Minibinder design against Four and a half LIM domains 3

The binder covered a long stretch of the N-terminal half of Four and a half LIM domains 3, a protein from Clupeocephala. That surface is made of short strands, loops and a little helix, with aromatic and aliphatic patches set among charged side chains. All structures and outcomes described here were computed, and none was measured in an assay.

Target sequence: MPRSRMLEYDGAAWHEDCFLCSGCRKPIGSEAFVPDNRRFYCLACYEQQVAPRCSHCRKALTKGGLTYRGEVWHRDCFLCCGCGSALAGQTFTSQGERPYCVRCFSSLYAKKCAACNTPITGFGDGKYVSFEERQWHQPCFKCSRCSVSLIGSGFFPDRDQILCADCNSDD

Starting binder, 75 residues: MLLLEPEPGYLEVVKILENGEAISATFRGPERLSPSEIEDRLRERFGDSISEEDRELAIRFLMYRMGQRPRYRDN

Predicted complex (target, then binder):
Amino acid sequence: MPRSRMLEYDGAAWHEDCFLCSGCRKPIGSEAFVPDNRRFYCLACYEQQVAPRCSHCRKALTKGGLTYRGEVWHRDCFLCCGCGSALAGQTFTSQGERPYCVRCFSSLYAKKCAACNTPITGFGDGKYVSFEERQWHQPCFKCSRCSVSLIGSGFFPDRDQILCADCNSDD
Amino acid sequence: MLLLEPEPGYLEVVKILENGEAISATFRGPERLSPSEIEDRLRERFGDSISEEDRELAIRFLMYRMGQRPRYRDN
Repeated sequence: MPRSRMLEYDGAAWHEDCFLCSGCRKPIGSEAFVPDNRRFYCLACYEQQVAPRCSHCRKALTKGGLTYRGEVWHRDCFLCCGCGSALAGQTFTSQGERPYCVRCFSSLYAKKCAACNTPITGFGDGKYVSFEERQWHQPCFKCSRCSVSLIGSGFFPDRDQILCADCNSDD
Repeated sequence: MLLLEPEPGYLEVVKILENGEAISATFRGPERLSPSEIEDRLRERFGDSISEEDRELAIRFLMYRMGQRPRYRDN
């Protein structure tokens, strides 16, 4: 037939020959399509040319996924950079735009308590003592000899230890 | 922002807020929504909690998954 049939979409009418995919330039007809601004895309061209790409696998996002800080991932591709566990729907944090589960972030980047050598994490209330490149959990900031708390008290560094006034003055 | 299809024909956009609470909007495949109607619904439900970029991506995803079709006129 030399004459175009008419199609209707969103309250407007189009000649069939004018309702074209912006990717392949073929008539869309009554097939499924994606409108994007003033352009129309058949599903194949949308998948190939327009759909966002997963930041991990670089394949098109067609069945869903997530965004984080302007980046797109499939659910199964949003992985902890430390252990590879899936993070979608989980508590996580980032360092330099790389996501980590809480456990891996603490292991890799959290400062470590000088007394107990376990991480001082930024989750919970985050309180800790800092002195000369060393840090302690608040409960761990105590005299190395008698274990009295040094919170709010004078303390005396002695090599890798810290002492209360009484222990510092003893022989 | 999460873009989900928990079962065929049921689409969901979810934003998890910093306090852990989730806001969601649900869309069904049989609905014939325009991009502007989807945008209005997303703005009403999410406001500024999702970025403009995320909102535009959600609209395109929803249009893609709902599979809108033009109709031939019956003349």

The binder met the target mainly through its first strand, second helix and C-terminal loop. Each step applied edits to the parent sequence, meaning the best design up to that point, and was compared with it.

Step 1, R60Y/P70T/R73M, scored far below the parent sequence. In the binder, Arg60 of the second helix had formed a salt bridge with target Asp36, while in the tail Pro70 sat against target Leu7, Phe19 and Phe33 and Arg73 paired with target Glu8. The variant could not be placed reliably. Losing two charge pairs and a rigid hydrophobic ring may all have contributed.

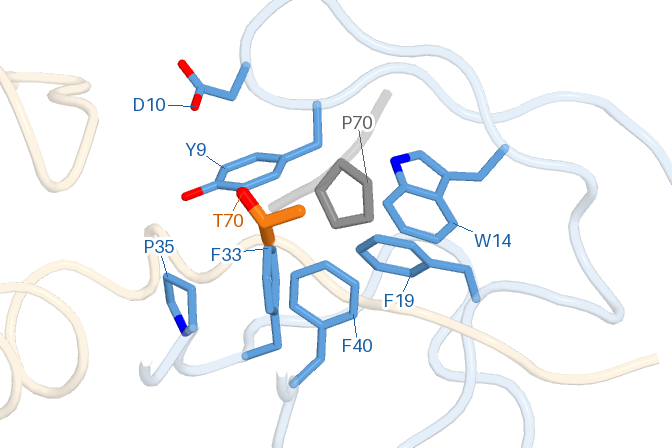
P70T laid onto the earlier pose near target Phe19 and Phe33, with the old side chain gray, the new one orange and target residues blue. Throughout, dashed lines are the polar contacts of just the one model drawn; only those that persist from model to model count as bonds in the text.

Step 2, L3T/Y64H, also scored far below, and gave no dependable pose. Binder Leu3 had made a backbone hydrogen bond with target Gly65. Binder Tyr64, on the second helix, had nestled among target Val34, Leu43, Tyr46 and Thr62 and hydrogen bonded to Glu47. A smaller, more polar histidine probably filled that site poorly, though the edits were not separated.

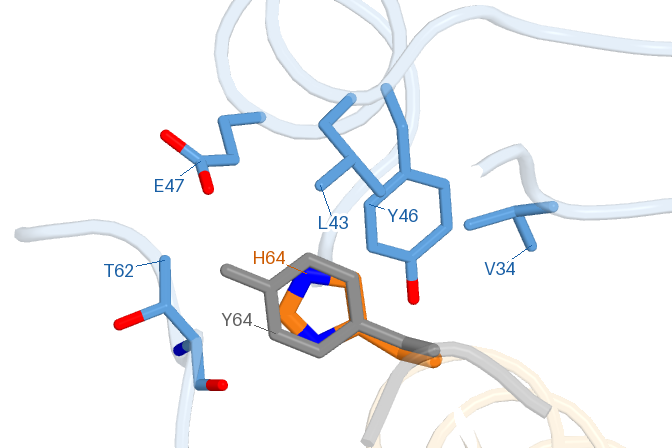
Y64H among target Val34, Leu43, Tyr46, Glu47 and Thr62.

In step 3, R65K/R71Y scored below the parent sequence. Both binder positions kept their hydrogen bonds to the target backbone, 65 at Thr62 and 71 at Glu8, so those contacts do not explain the drop. Elsewhere, a few contacts formed, while binder Arg60 lost its packing against target Asp36 and Tyr46.

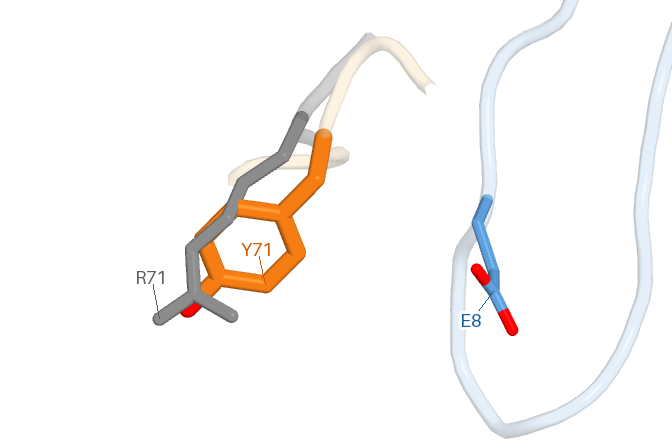
R71Y beside target Glu8.

Step 4, L2E/R65N/Q68L, scored above the parent sequence and replaced it. Binder Glu2 traded the leucine's contact with target Leu66 for a salt bridge to target Arg75. Binder Asn65 kept the bond to the target's Thr62 backbone. In the tail, Leu68 retained its backbone bond with target Phe33 and added packing against target Tyr9, Phe33 and Pro35. Either the charge pair or the nonpolar cover for those rings could account for the gain.

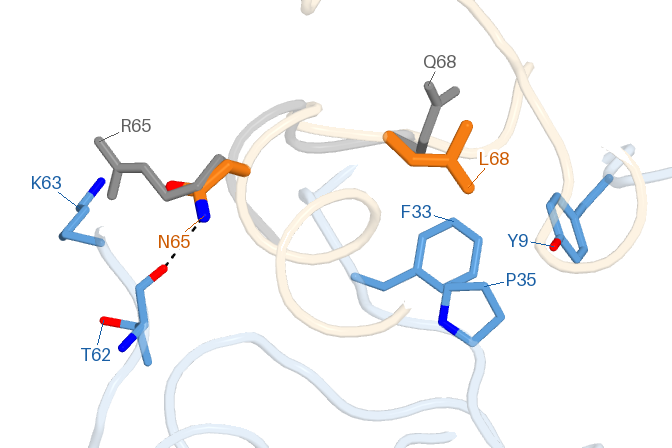
Q68L and R65N with target Tyr9, Phe33, Pro35 and Thr62.

R60L/F61W/G67A, step 5, scored below the new parent sequence. Binder Leu60 touched target Asp36 but could not pair with its charge. Binder Trp61 left target Lys63, one of the phenylalanine's partners, and spread across target Leu61, Gly64, Gly65, Leu66 and Val72. Binder Ala67, like the glycine, only grazed target Ala32. The wider aromatic contact may not have made up for the lost salt bridge.

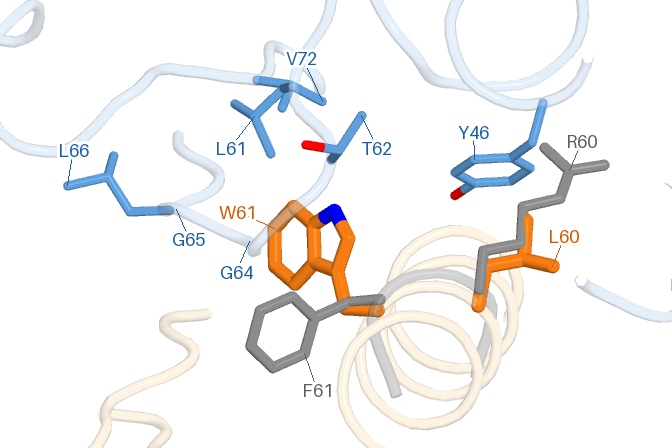
F61W and R60L with target Tyr46, Leu61, Gly64, Leu66 and Val72.

Step 6 was S34L/Y64L, and it scored below the parent sequence. Binder Leu34, in a loop, made firmer contact with target Tyr9 than the serine had. Binder Leu64 still met target Tyr46, Glu47 and Thr62, but no longer reached Val34 or Leu43 and had no hydroxyl to offer Glu47, which seems the likelier cost.

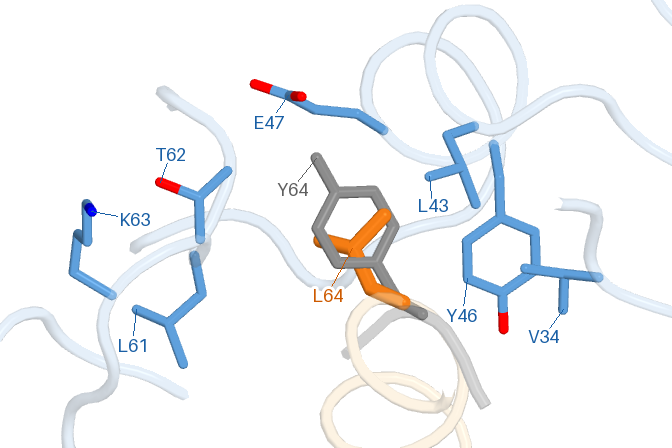
Y64L among target Val34, Leu43, Tyr46, Glu47 and Thr62.

With N65L/P70H/R71K, step 7 scored far below the parent sequence. The model gave no trustworthy placement. Leucine cannot make a side-chain hydrogen bond to target Thr62, and histidine lacks the backbone constraint of binder Pro70. Binder Arg71 had bound target Glu8 through its backbone, which lysine could in principle have preserved.

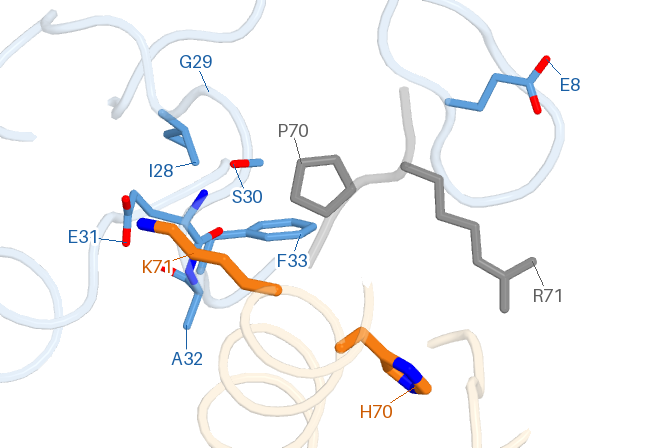
P70H and R71K laid onto the earlier pose near target Glu8, Ser30 and Phe33.

Step 8, G29R/E56R/R60L, scored above the parent sequence and was carried forward. Binder position 29 had no stable target contact before or after. On the second helix, Arg56 replaced a glutamate that had no steady partner and took over the salt bridge to target Asp36, while Leu60 lay against target Asp36 and Tyr46. Set beside step 5, this suggests that leucine suited position 60 once another residue supplied the positive charge.

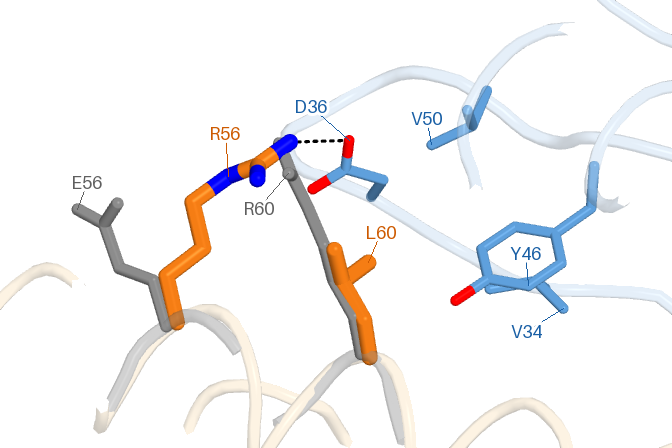
R60L and E56R with target Val34, Asp36, Tyr46 and Val50.

In step 9, D54S/Y72L scored far below the parent sequence. Binder Ser54, on the second helix, kept the hydrogen bond to target Thr67 but lost the aspartate's packing there. In the tail, Leu72 still touched target Arg5 and Leu7, but gave up the tyrosine's contact with Ser30 and its hydrogen bond to Glu16. Binder Arg73 also lost its packing against target Met6, so the tail may have loosened.

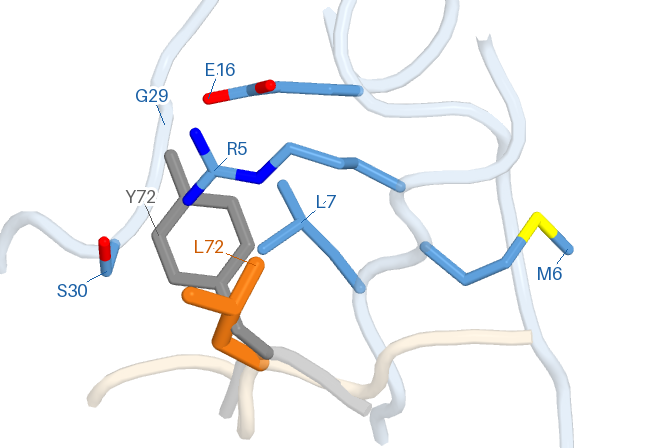
Y72L with target Arg5, Leu7, Glu16 and Ser30.

Step 10, E2K/P35E/R73Q, scored far below as well, leaving the pose uncertain. E2K put a positive charge where the binder had paired with target Arg75, and R73Q removed the charge that met target Glu8. P35E replaced a proline in the binder's first helix that had rested against the target's own Pro35. The two disrupted charge pairs are plausible causes.

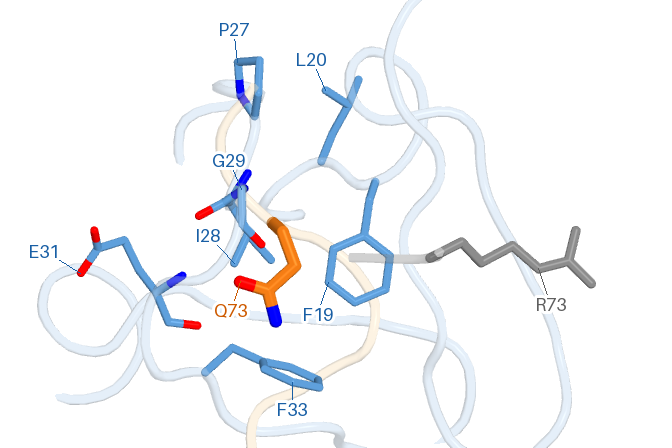
R73Q laid onto the earlier pose, with target Phe19, Leu20, Glu31 and Phe33.

L4H/P35D, step 11, scored above the parent sequence and took its place. Binder His4 dropped the leucine's contact with target Arg75. Binder Asp35 stayed against target Pro35 and added hydrogen bonds to target Tyr9, while neighboring Ser34 settled against Tyr9 and bonded to target Asp10. These polar contacts apparently outweighed both the like charge of Asp10 nearby and the loss of binder Leu68's hold on target Phe33.

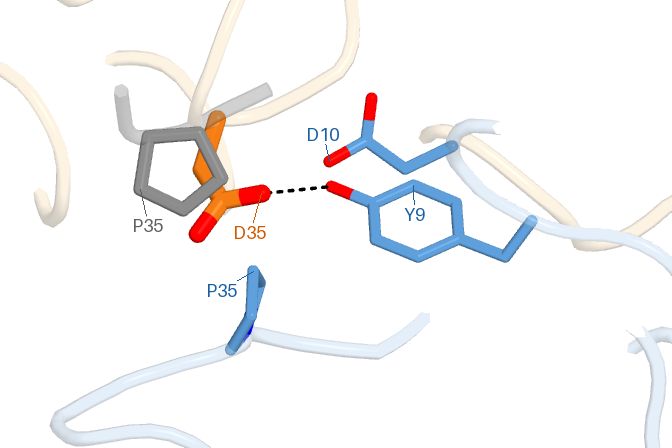
P35D with target Tyr9, Asp10 and Pro35.

Step 12, S34G/L60I/G67F, scored far below the parent sequence. Binder Gly34 lost the serine's hydrogen bond to target Asp10 and most of its contact with Tyr9. Binder Ile60 added target Val34 to the leucine's partners, and binder Phe67 reached target Leu43. The extra packing did not compensate, perhaps because the loop lost its anchor or because branched isoleucine suits a helix less well.

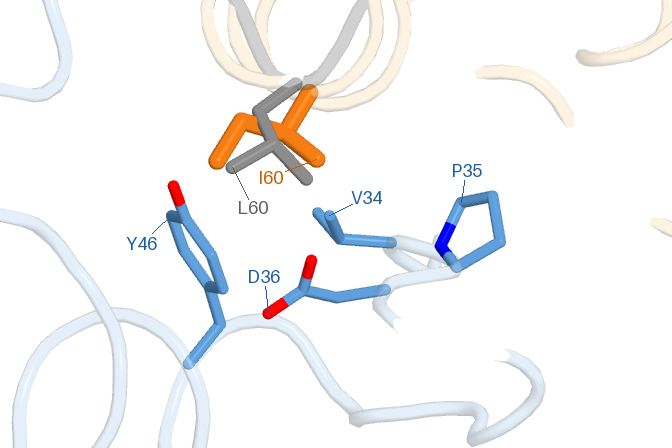
L60I with target Val34, Pro35, Asp36 and Tyr46.

In step 13, F61W/G67A scored about level with the parent sequence, which was retained. Binder Trp61 covered target Lys63 and Gly64 as the phenylalanine had, and added a hydrogen bond to the Thr62 backbone. Binder Ala67 remained at the fringe, by target Ala32. This supports blaming the missing salt bridge in step 5, although the surrounding sequence had since changed.

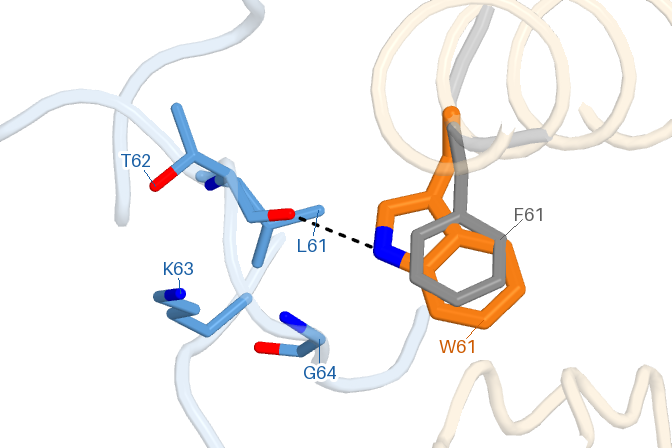
F61W with target Leu61, Thr62, Lys63 and Gly64.

Step 14, R56K/F61W/G67W, scored below the parent sequence. Despite its charge, binder Lys56 did not sustain the salt bridge to target Asp36, possibly for want of arginine's reach and forked end. Binder Trp61 again bonded to target Thr62 but lost Lys63, and binder Trp67 only brushed target Ala32 and Leu43. Relative to step 13, either R56K or the bulk at 67 could be responsible.

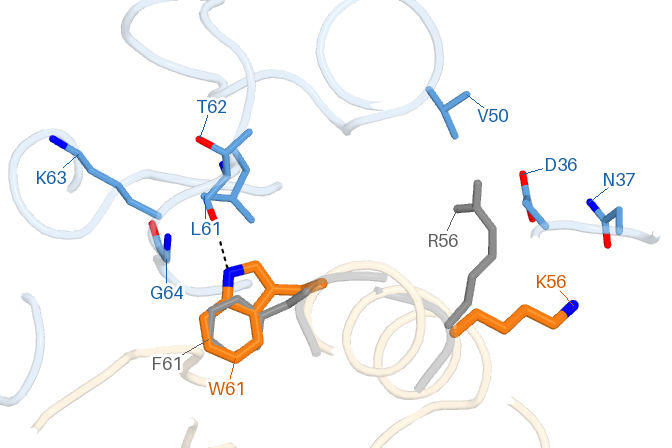
F61W and R56K with target Asp36, Thr62, Lys63 and Gly64.

M1T/L3H/R73N in step 15 scored far below the parent sequence. No reliable complex emerged. The edits touched both ends of the binder: Met1 and Leu3 had paired through their backbones with target Thr67 and Gly65, and Arg73 had held target Met6 and Glu8. Short, neutral asparagine cannot reproduce the Glu8 salt bridge, and the other edits may have unsettled the strand.

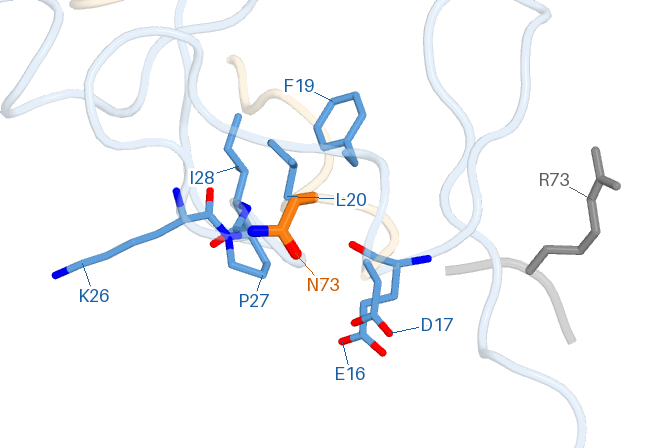
R73N laid onto the earlier pose, with target Glu16, Asp17, Phe19 and Leu20.

Step 16, L3Q/L60F, scored far below the parent sequence, and the binder moved to a different pose. Binder Gln3 lost the backbone bond with target Gly65. Binder Phe60 left target Asp36 and Tyr46 for a patch including target Phe105, Tyr109 and Phe123. A weakened strand or a ring too large for the original site might explain the move.

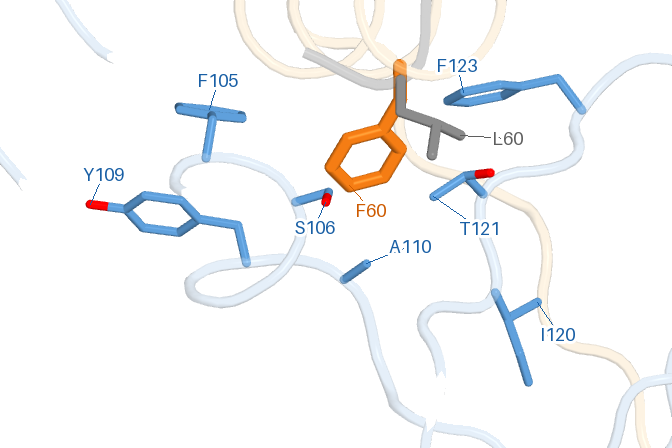
L60F with the old binder laid onto the new pose, near target Phe105, Tyr109 and Phe123.

In step 17, F61Y/Y64N/N65H scored far below the parent sequence. Binder His65 kept the bond to target Thr62, but binder Tyr61 held only target Gly64, and of the former partners of position 64, asparagine retained just target Tyr46. As in steps 2 and 6, a smaller residue there probably left the site underfilled.

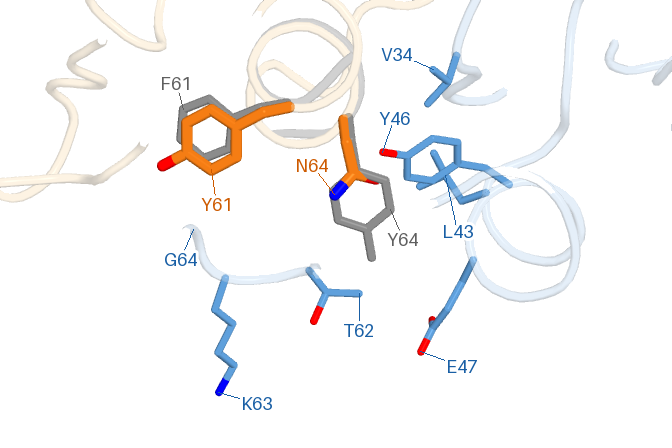
Y64N and F61Y with target Leu43, Tyr46, Glu47 and Gly64.

The best design overall came from step 11 and carried L2E/L4H/G29R/P35D/E56R/R60L/R65N/Q68L. It scored far above the starting binder, with a confidently predicted interface.

Final sequence: MELHEPEPGYLEVVKILENGEAISATFRRPERLSDSEIEDRLRERFGDSISEEDRRLAILFLMYNMGLRPRYRDN

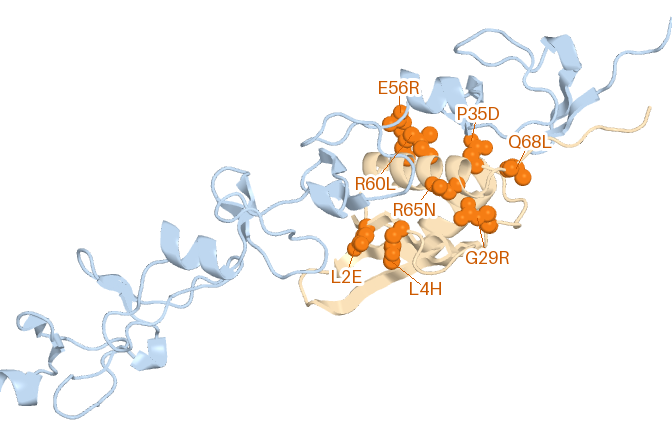
The final complex, with the target pale blue, the binder pale orange and side chains that differ from the start as orange spheres.

Against this target, the predictions favor a binder with tyrosine at 64, filling the site around target Val34, Leu43 and Tyr46 and bonding to Glu47. On the same helix they favor Arg56 opposite target Asp36, a leucine at 60, phenylalanine or tryptophan at 61, and a hydrogen bond donor at 65. In the tail, they favor keeping Pro70 against the target's hydrophobic rings, Tyr72 by target Glu16 and Arg73 by target Glu8. Binder Met1 and Leu3 supply strand pairing, Glu2 complements target Arg75, and small polar Ser34 and Asp35, together with nonpolar Leu68, suit the patch around target Tyr9.

The predictions argue against shrinking the binder's tyrosines, replacing Leu3 or Pro70, removing the partners of target Asp36 and Glu8, or adding bulk at 67. Because every step combined edits, these preferences are inferences, best supported where changes at one position repeatedly scored below the parent sequence, as at 3, 64, 70 and 73.